Target, the peptidase C39 domain of the exotoxin translocation ATP-binding protein PaxB from Pasteurella aerogenes: MEPLMSFKQKNDYGLHALVILAQYHNIAVSPEEIKHKFDPEGKGIDLVAWLLAAKSFELKAKKVKKSIDRLPFIHLPALIWRDDGQHFILTKIDTQTNRYLIFDLEERNPKVLSAVEFQQVFQGNVILL

Starting minibinder, 84 residues: QSFLELLKEELAEADAGVGDDASTTTTTTTTITATIKAQDKYVEEKGTPKHKRLWKRAKKTEGPSPLYFKALYLMFDMNLEADQ

This is the structural model for those sequences.
């Protein structure tokens, strides 16, 4: 049986990440208000709308392009933006073992990725907070 | 038992009381709570005295959202030390 388009929509990982990261920074947010203002068509929040939504509740965020070798020097947690909408949160890097702790927004769980696995999913786009 | 297995158990218990149409806020809160509970069990089962002390201190000083990330950080460090 198809999920019936009860219209939970394809999971909006951008919105979920925004809520989690705002809460990490002790900012109360209304996911419903964000959807209404910044994704009224329900297609999933896009990058421009994500940044505008963050700005609207004073979460300072900046989209940058980074190569992997620069990631140990950025502030974490950060949002790793993917063009296919499969965003995830990079939470910590262990440079001695080249392991990456991420939060998988689809499965709602942490994962530890090897350097090879991370390289396969990282497209260079990072939202710094 | 691994941290991920503990987390899936806590999520399954929480989801039993929440329908499929739960809002993003409810889902996020459920995930945060389940993660903190899973880390409690993980530290008790696998933690060194250092891990237990760090976790106890974090639980006393942090609200739920910062504590969520500290649970993940400590789980990560505990796994790395176990690989040694």
């Amino acid at each position: 049986m198809e999920p019936l388009m009860s219209f939970k929509q394809k999971n909006d990982y951008g919105l979920h990440a925004l809520v989690i990261l705002a809460q990490y920074h002790n900012i109360a947010v209304s996911p419903e208000e964000i959807k209404h203002k910044f994704d009224p068509e329900g297609k999933g929040i896009d990058l421009v709308a994500w940044l505008l939504a963050a700005k609207s509740f004073e979460l300072k965020a900046k989209k940058v392009k980074k190569s992997i070798d620069r990631l140990p020097f950025i502030h974490l947690p950060a949002l790793i933006w993917r063009d296919d909408g499969q965003h995830f949160i990079l939470t910590k890097i262990d440079t001695q073992t080249n392991r990456y702790l991420i939060f998988d927004l689809e499965e709602r769980n942490p994962k530890v990725l090897s350097a090879v696995e991370f390289q396969q999913v990282f497209q260079g786009n990072v939202i710094l907070l | 038992q691994s941290f991920l297995e503990l987390l899936k158990e806590e999520l399954a218990e929480a989801d039993a009381g929440v329908g499929d149409d739960a809002s993003t806020t409810t889902t996020t809160t459920t995930t945060i709570t389940a993660t903190i509970k899973a880390q409690d069990k993980y530290v008790e089962e696998k933690g060194t005295p250092k891990h237990k002390r760090l976790w106890k201190r974090a639980k006393k000083t942090e609200g739920p959202s910062p504590l969520y990330f500290k649970a993940l950080y400590l789980m990560f460090d505990m796994n790395l030390e176990a690989d040694q």

The site spanned a helical patch of the target (H16, V19, I20, Q23, Y24) and a set of strands (including T91, K92, D94, R99, F103 and R108 to P110). Binder helix 1 lay against R108 to P110, helix 2 mainly covered the helical patch, and helix 4 ran from Y24 across the strands.

All structures and outcomes were computed rather than measured. Each design was compared with the template, the best sequence up to that point.

## Design 1: position 65

Carrying S65→T, the binder was predicted to attach to the target far more firmly. Binder S65, in helix 4, had rested against target Q23 and Y24, whereas T65 only grazed Y24, so local contacts did not explain the gain. The added methyl group may have shifted the binder's seating, since its L11, T24 and T27 now met target R108, L15 and H16, respectively. This design became the template.

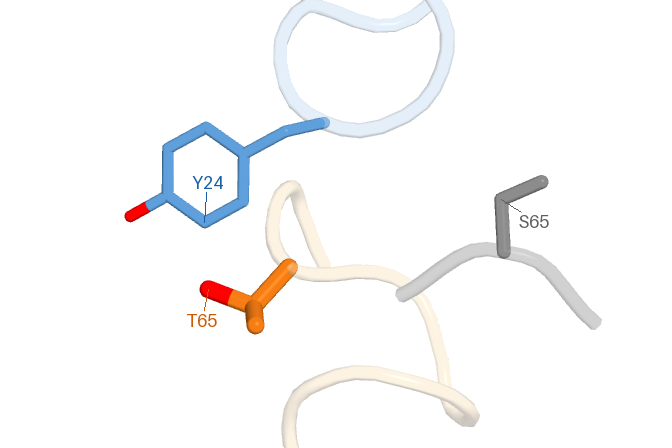
S65→T beside target Y24, with the old binder laid onto the new pose, the old side chain gray, the new one orange and the target residue blue. Throughout, dashed lines are the polar contacts of just the one model drawn; a bond that most other predictions lack is treated as absent in the text.

## Design 2: positions 8 and 76

In the K8→L, F76→W variant, the modelled interaction was greatly weakened. Binder K8 had hydrogen-bonded to target N109 and the E107 backbone, while F76 had lain among target K92, D94, R99, L101 and V112. A leucine side chain cannot make those bonds, and tryptophan needs more room, but no reliable pose emerged to show what mattered.

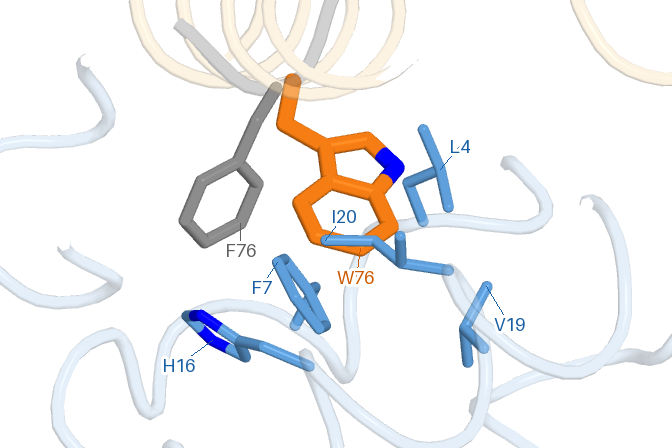
F76→W with target L4, F7, H16, V19 and I20, the old binder overlaid on the new pose.

## Design 3: position 11

With L11→W, interaction with the target was expected to be strongly disfavoured. Binder L11, in helix 1, had leaned on target R108, and the mutant could not be placed with confidence. The indole ring was perhaps too bulky for the space.

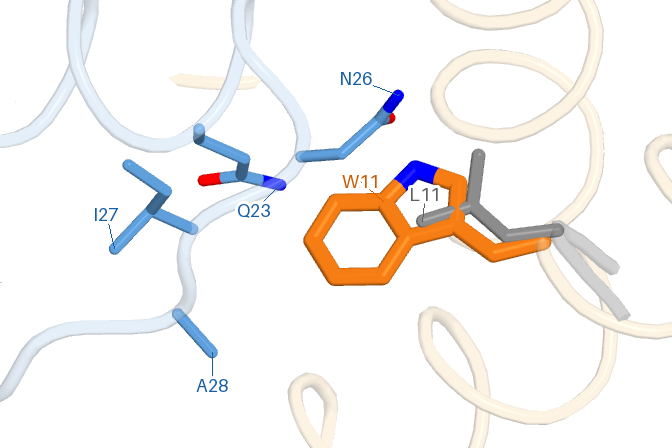
L11→W with target Q23, N26, I27 and A28, the old binder overlaid on the new pose.

## Design 4: position 23

Carrying S23→N, the binder was predicted to attach about as firmly as before. S23, in a binder loop, had hydrogen-bonded to target E32, which asparagine merely brushed. That bond apparently contributed little, as is common where water can replace a polar partner. The template was retained.

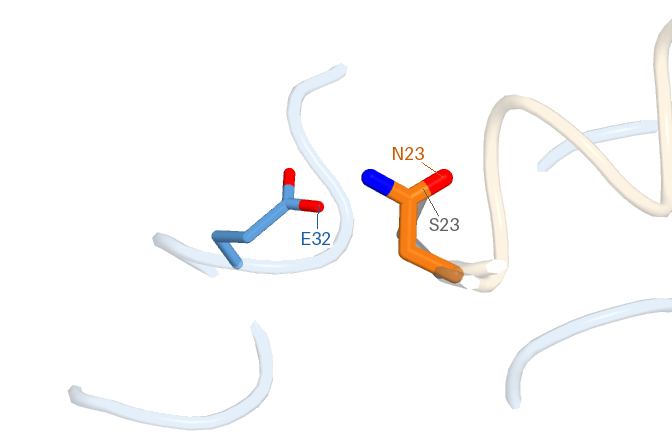
S23→N beside target E32.

## Design 5: positions 11 and 66

In the L11→D, P66→T variant, the computed interaction was much weaker. Binder L11 had touched target R108, and binder P66 target Y24; the new model was too uncertain to assign contacts. Although aspartate can pair with arginine, it lacks leucine's nonpolar surface, and threonine lacks proline's rigid ring. Either loss could have been responsible.

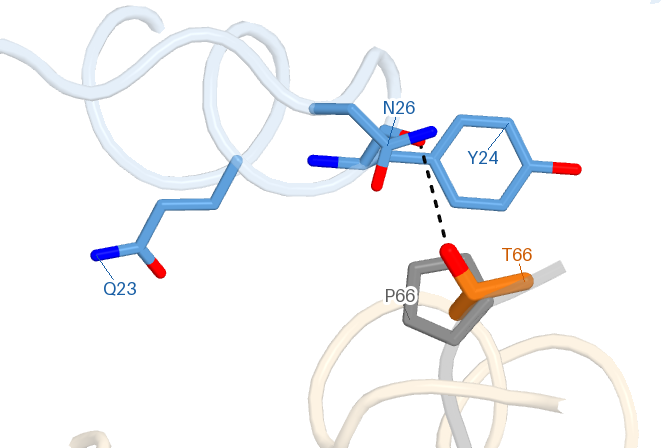
P66→T with target Q23, Y24 and N26.

## Design 6: positions 11 and 79

With L11→W and N79→V, binding was predicted to be disfavoured. Binder W11 scarcely reached target R108, and the salt bridge from binder D15 to that arginine disappeared. Position 79 made only marginal contact with target V112 before and after. Disturbance around R108 was the likelier cause, in keeping with design 3, although the contacts did not explain why this penalty was milder.

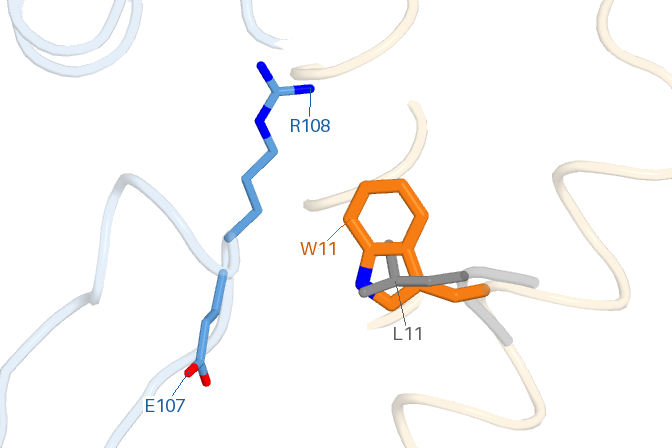
L11→W beside target E107 and R108.

## Design 7: positions 66, 69 and 76

Carrying P66→V, F69→L and F76→Y, the binder was expected to attach far less firmly. Three contacts of helix 4 changed together: P66 with target Y24, F69 with target I20, Y24, P77 and T91, and F76 with the target strands. With no dependable pose, the loss could not be traced to any one of them.

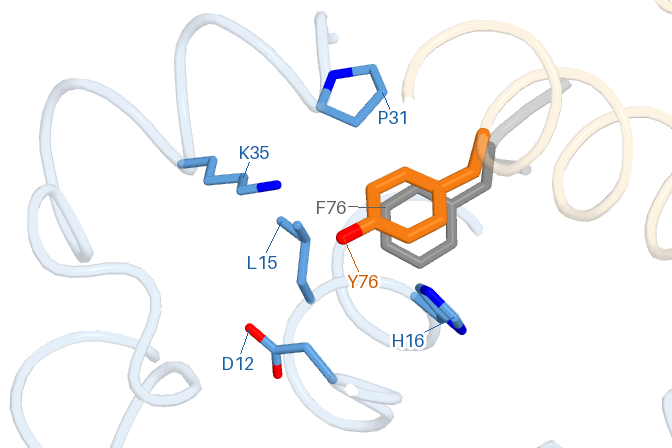
F76→Y with target D12, L15, H16, P31 and K35, the old binder overlaid on the new pose.

## Design 8: positions 23 and 76

In the S23→T, F76→W variant, the predicted interaction was essentially preserved. Binder T23 gave up the hydrogen bond to target E32, while W76 kept the phenylalanine's neighbours and also reached target I93. The strands seemed able to accept a larger ring, which cast suspicion on K8→L in design 2. Neither mutation was adopted.

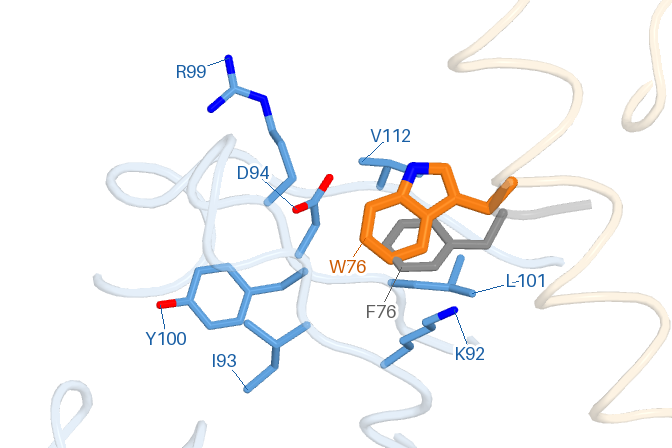
F76→W among target K92, I93, D94, R99, Y100, L101 and V112.

## Design 9: positions 8 and 66

With K8→R and P66→Y, the modelled interaction was heavily disfavoured. No trustworthy pose showed what became of binder K8's hydrogen bonds to target E107 and N109, or of P66's contact with target Y24. Arginine conserved the positive charge, making the replacement of proline the more drastic chemical change.

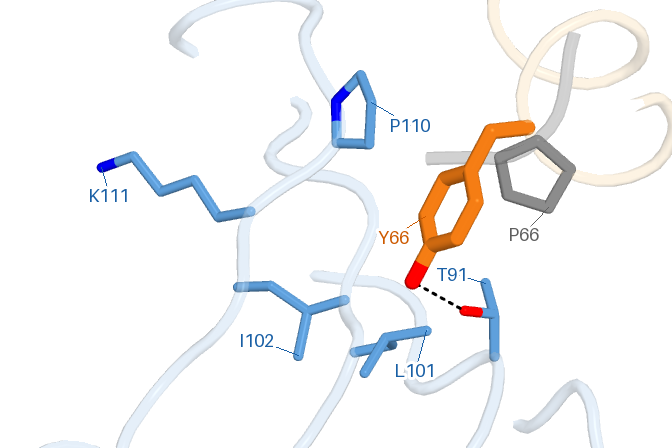
P66→Y with target T91, L101, I102, P110 and K111, the old binder overlaid on the new pose.

## Design 10: position 66

Carrying P66→Y alone, the binder was predicted to hold the target far less firmly. Y66 still lay against target Y24, although binder T27 lost its backbone hydrogen bond to target R108. This mutation was sufficient to account for design 9. Proline's compact ring may have set the geometry near the start of helix 4, a role that threonine and valine would also fill poorly.

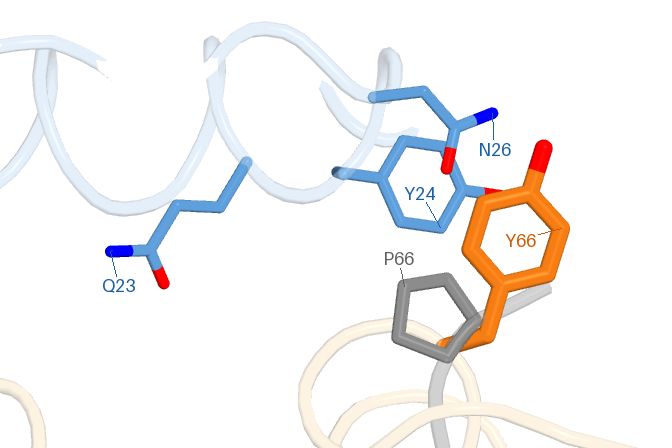
P66→Y beside target Q23, Y24 and N26.

## Design 11: positions 7 and 80

In the L7→V, L80→N variant, the computed interaction was weakened. Binder V7 still touched target N109, and N80 replaced leucine's packing against target D94 and R99 with hydrogen bonds. Binder T24 and T27 both lost contact with target H16. The new polar contacts, which included salt bridges from binder D21 to target K8 and K10, apparently did not repay the lost packing.

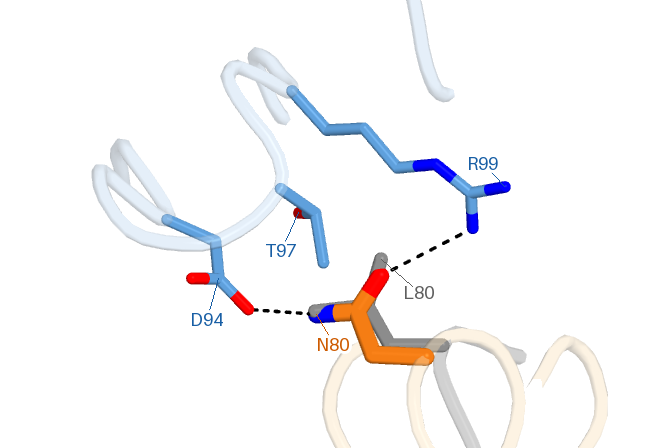
L80→N with target D94, T97 and R99.

## Design 12: positions 69, 72 and 73

With F69→L, L72→F and Y73→A, binding was expected to be sharply disfavoured. Binder F69 had occupied the largely nonpolar patch around target I20 and Y24, L72 had met target P110, and Y73 had covered target T91 and K92. Redistributing bulk along helix 4 may have spoiled the fit, but the complex was too uncertain to tell.

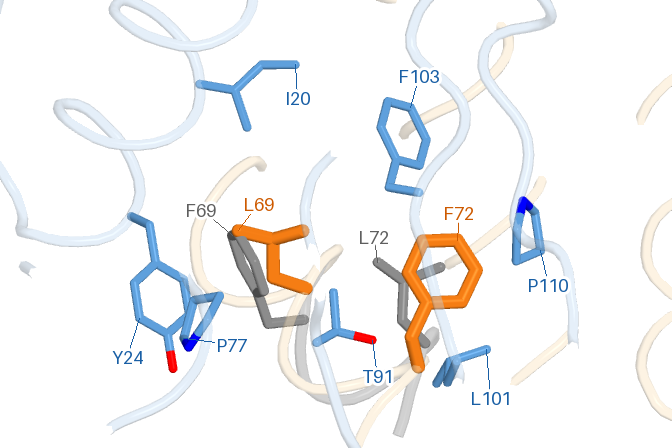
F69→L and L72→F with target I20, Y24, P77, T91, L101, F103 and P110.

## Design 13: positions 27 and 83

Carrying T27→I and D83→E, the binder was predicted to attach more firmly. I27, in helix 2, offered more nonpolar surface to the same target residues, H16 and R108, although this model lacked the backbone hydrogen bond to R108. Binder D83 had no stable partner in the template, whereas the longer E83 formed a salt bridge with target R99. Either could have helped, and both entered the template.

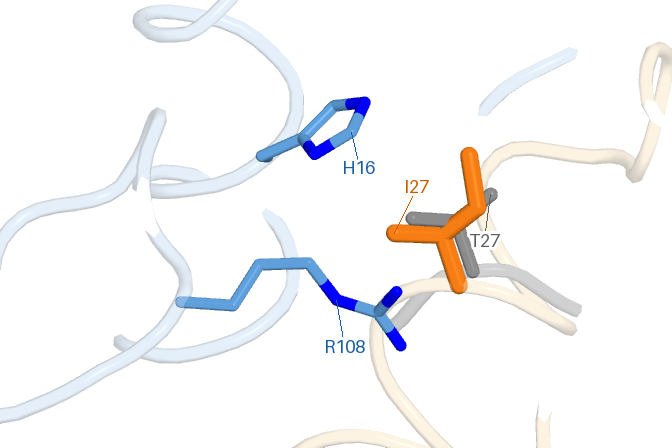
T27→I beside target H16 and R108.

## Design 14: positions 72 and 74

In the L72→F, L74→I variant, the modelled interaction was weakened. Binder F72 kept leucine's contacts with target F103 and P110 but lost T91, and binder T28 parted from target H16 and I20. Position 74 had no lasting target contact in either form. A poorly fitting ring at 72 was plausible, though I74 might have affected the helix itself.

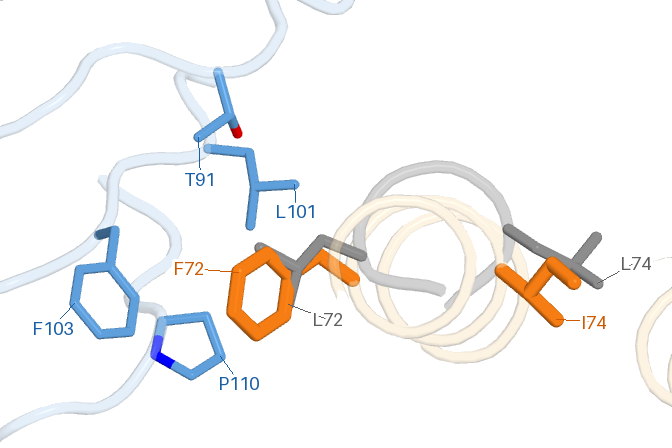
L72→F and L74→I with target T91, L101, F103 and P110.

## Design 15: positions 69 and 80

With F69→L and L80→E, interaction was predicted to be strongly disfavoured. Binder F69 had nestled among target I20, Y24, P77, I89 and T91, and L80 had touched target D94. The variant found no convincing pose. Leucine may have underfilled the space at 69, or glutamate may have been repelled by D94.

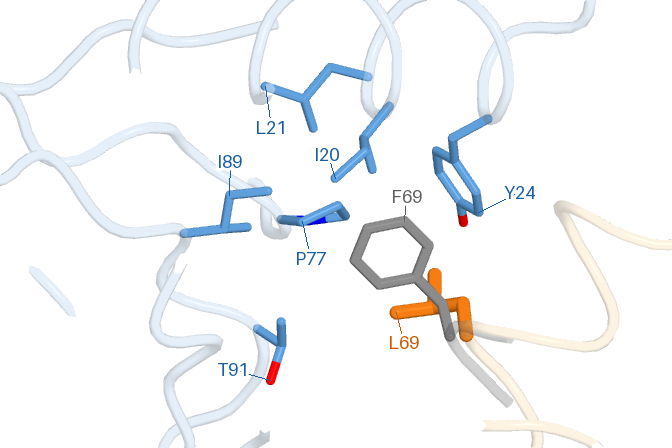
F69→L with target I20, L21, Y24, P77, I89 and T91.

## Design 16: positions 73 and 80

Carrying Y73→G and L80→E, the binder was expected to attach with roughly equal firmness. Glycine surrendered most of the tyrosine's contact with target T91 and K92. Binder E80 sat near the like charge of target D94, perhaps compensating by hydrogen-bonding to T97 and lying against R99. Its acceptance here pointed to F69→L as the main liability in design 15. The template stayed unchanged.

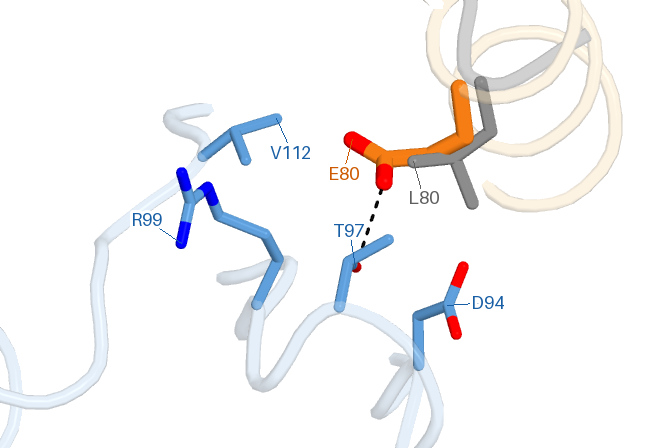
L80→E with target D94, T97, R99 and V112.

## Design 17: positions 7, 73 and 79

In the L7→Y, Y73→E, N79→E variant, the predicted interaction was slightly strengthened. Binder L7 had touched only target N109, whereas Y7 stretched across R108, N109 and P110 and hydrogen-bonded to the R108 backbone. Binder E73 left target T91 but stayed against the positively charged K92, and position 79 remained without a steady partner. Y7 offered the clearest rationale, but its effect was not isolated. All three mutations were carried forward.

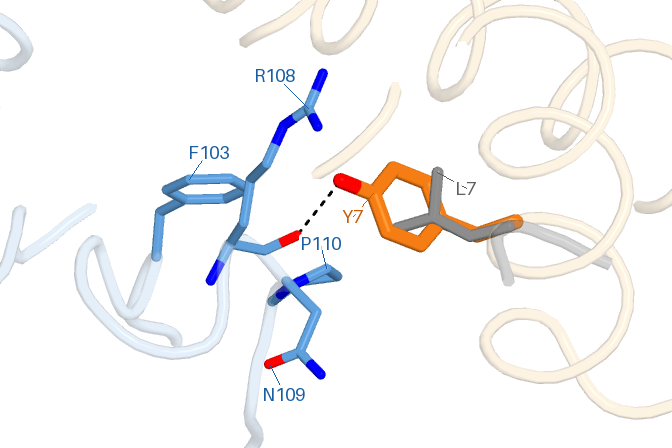
L7→Y with target F103, R108, N109 and P110.

## Design 18: position 27

With I27→Q, the computed interaction was disfavoured. Both binder residues lay against target R108 and made a backbone hydrogen bond to it, so local contacts did not explain the difference. Farther away, binder M75 and F76 lost target P110 and Y100, respectively. A branched, nonpolar side chain may have suited the arginine's aliphatic stem better than a flexible amide.

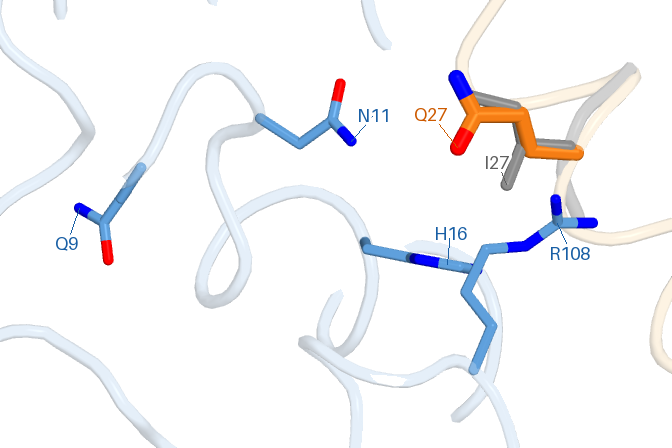
I27→Q with target Q9, N11, H16 and R108.

## Design 19: positions 28 and 68

Carrying T28→V and Y68→M, the binder was predicted to attach slightly more firmly. Binder V28 lost threonine's hydrogen bond to target H16 but presented a wholly nonpolar side chain to V19 and I20. Binder M68 took over tyrosine's contact with target F103, and T65 gained one with target I20. Each mutation removed a hydroxyl near hydrophobic surface, a possible source of the small gain. Both were kept.

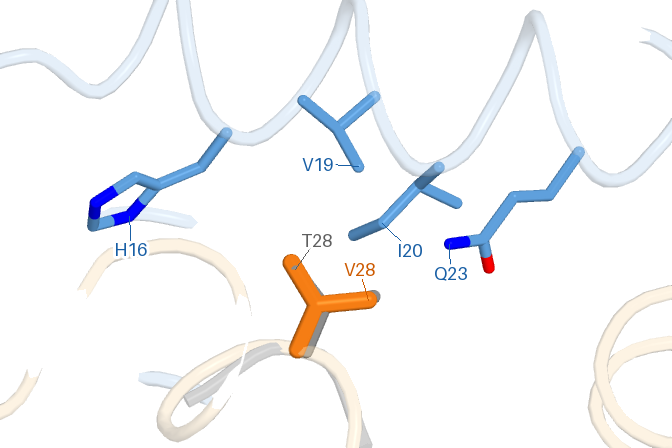
T28→V with target H16, V19, I20 and Q23.

## What the predictions favoured

Design 19 was the best overall, with far better predicted binding than the start: QSFLELYKEELAEADAGVGDDASTTTIVTTTITATIKAQDKYVEEKGTPKHKRLWKRAKKTEGPTPLMFKALELMFDMELEAEQ

It combined L7→Y, T27→I, T28→V, S65→T, Y68→M, Y73→E, N79→E and D83→E.

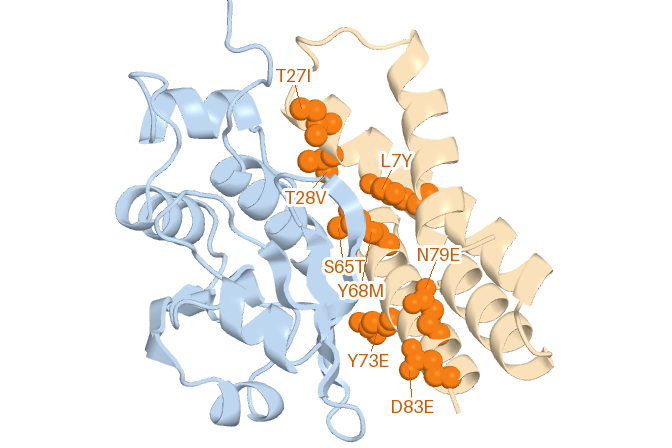
The final complex, with the target pale blue, the binder pale orange and the side chains that differ from the start as orange spheres.

Binder helix 4 carried much of the modelled interface. Single mutations gave strong support to threonine at 65 and proline at 66, beside target Y24. Combined mutations suggested a preference for phenylalanine at 69, in the patch around target I20, and for leucine at 72, against target P110. Position 76 accepted phenylalanine or tryptophan over the target strands, where the acidic binder residues D77 and E83 paired with K92 and R99.

Helices 1 and 2 surrounded target R108. There the predictions favoured binder L11 and I27, accompanied by Y7 and the D15 salt bridge, with K8 best left in place. Nonpolar side chains at binder 28 and 68 together had a slight edge, while positions 23 and 73 appeared tolerant.

The predictions argued against tryptophan at 11, glutamine at 27, replacing P66 and, less directly, shrinking F69 or enlarging L72. Overall, they favoured well-fitted nonpolar side chains over extra bulk or additional hydrogen bonds alone.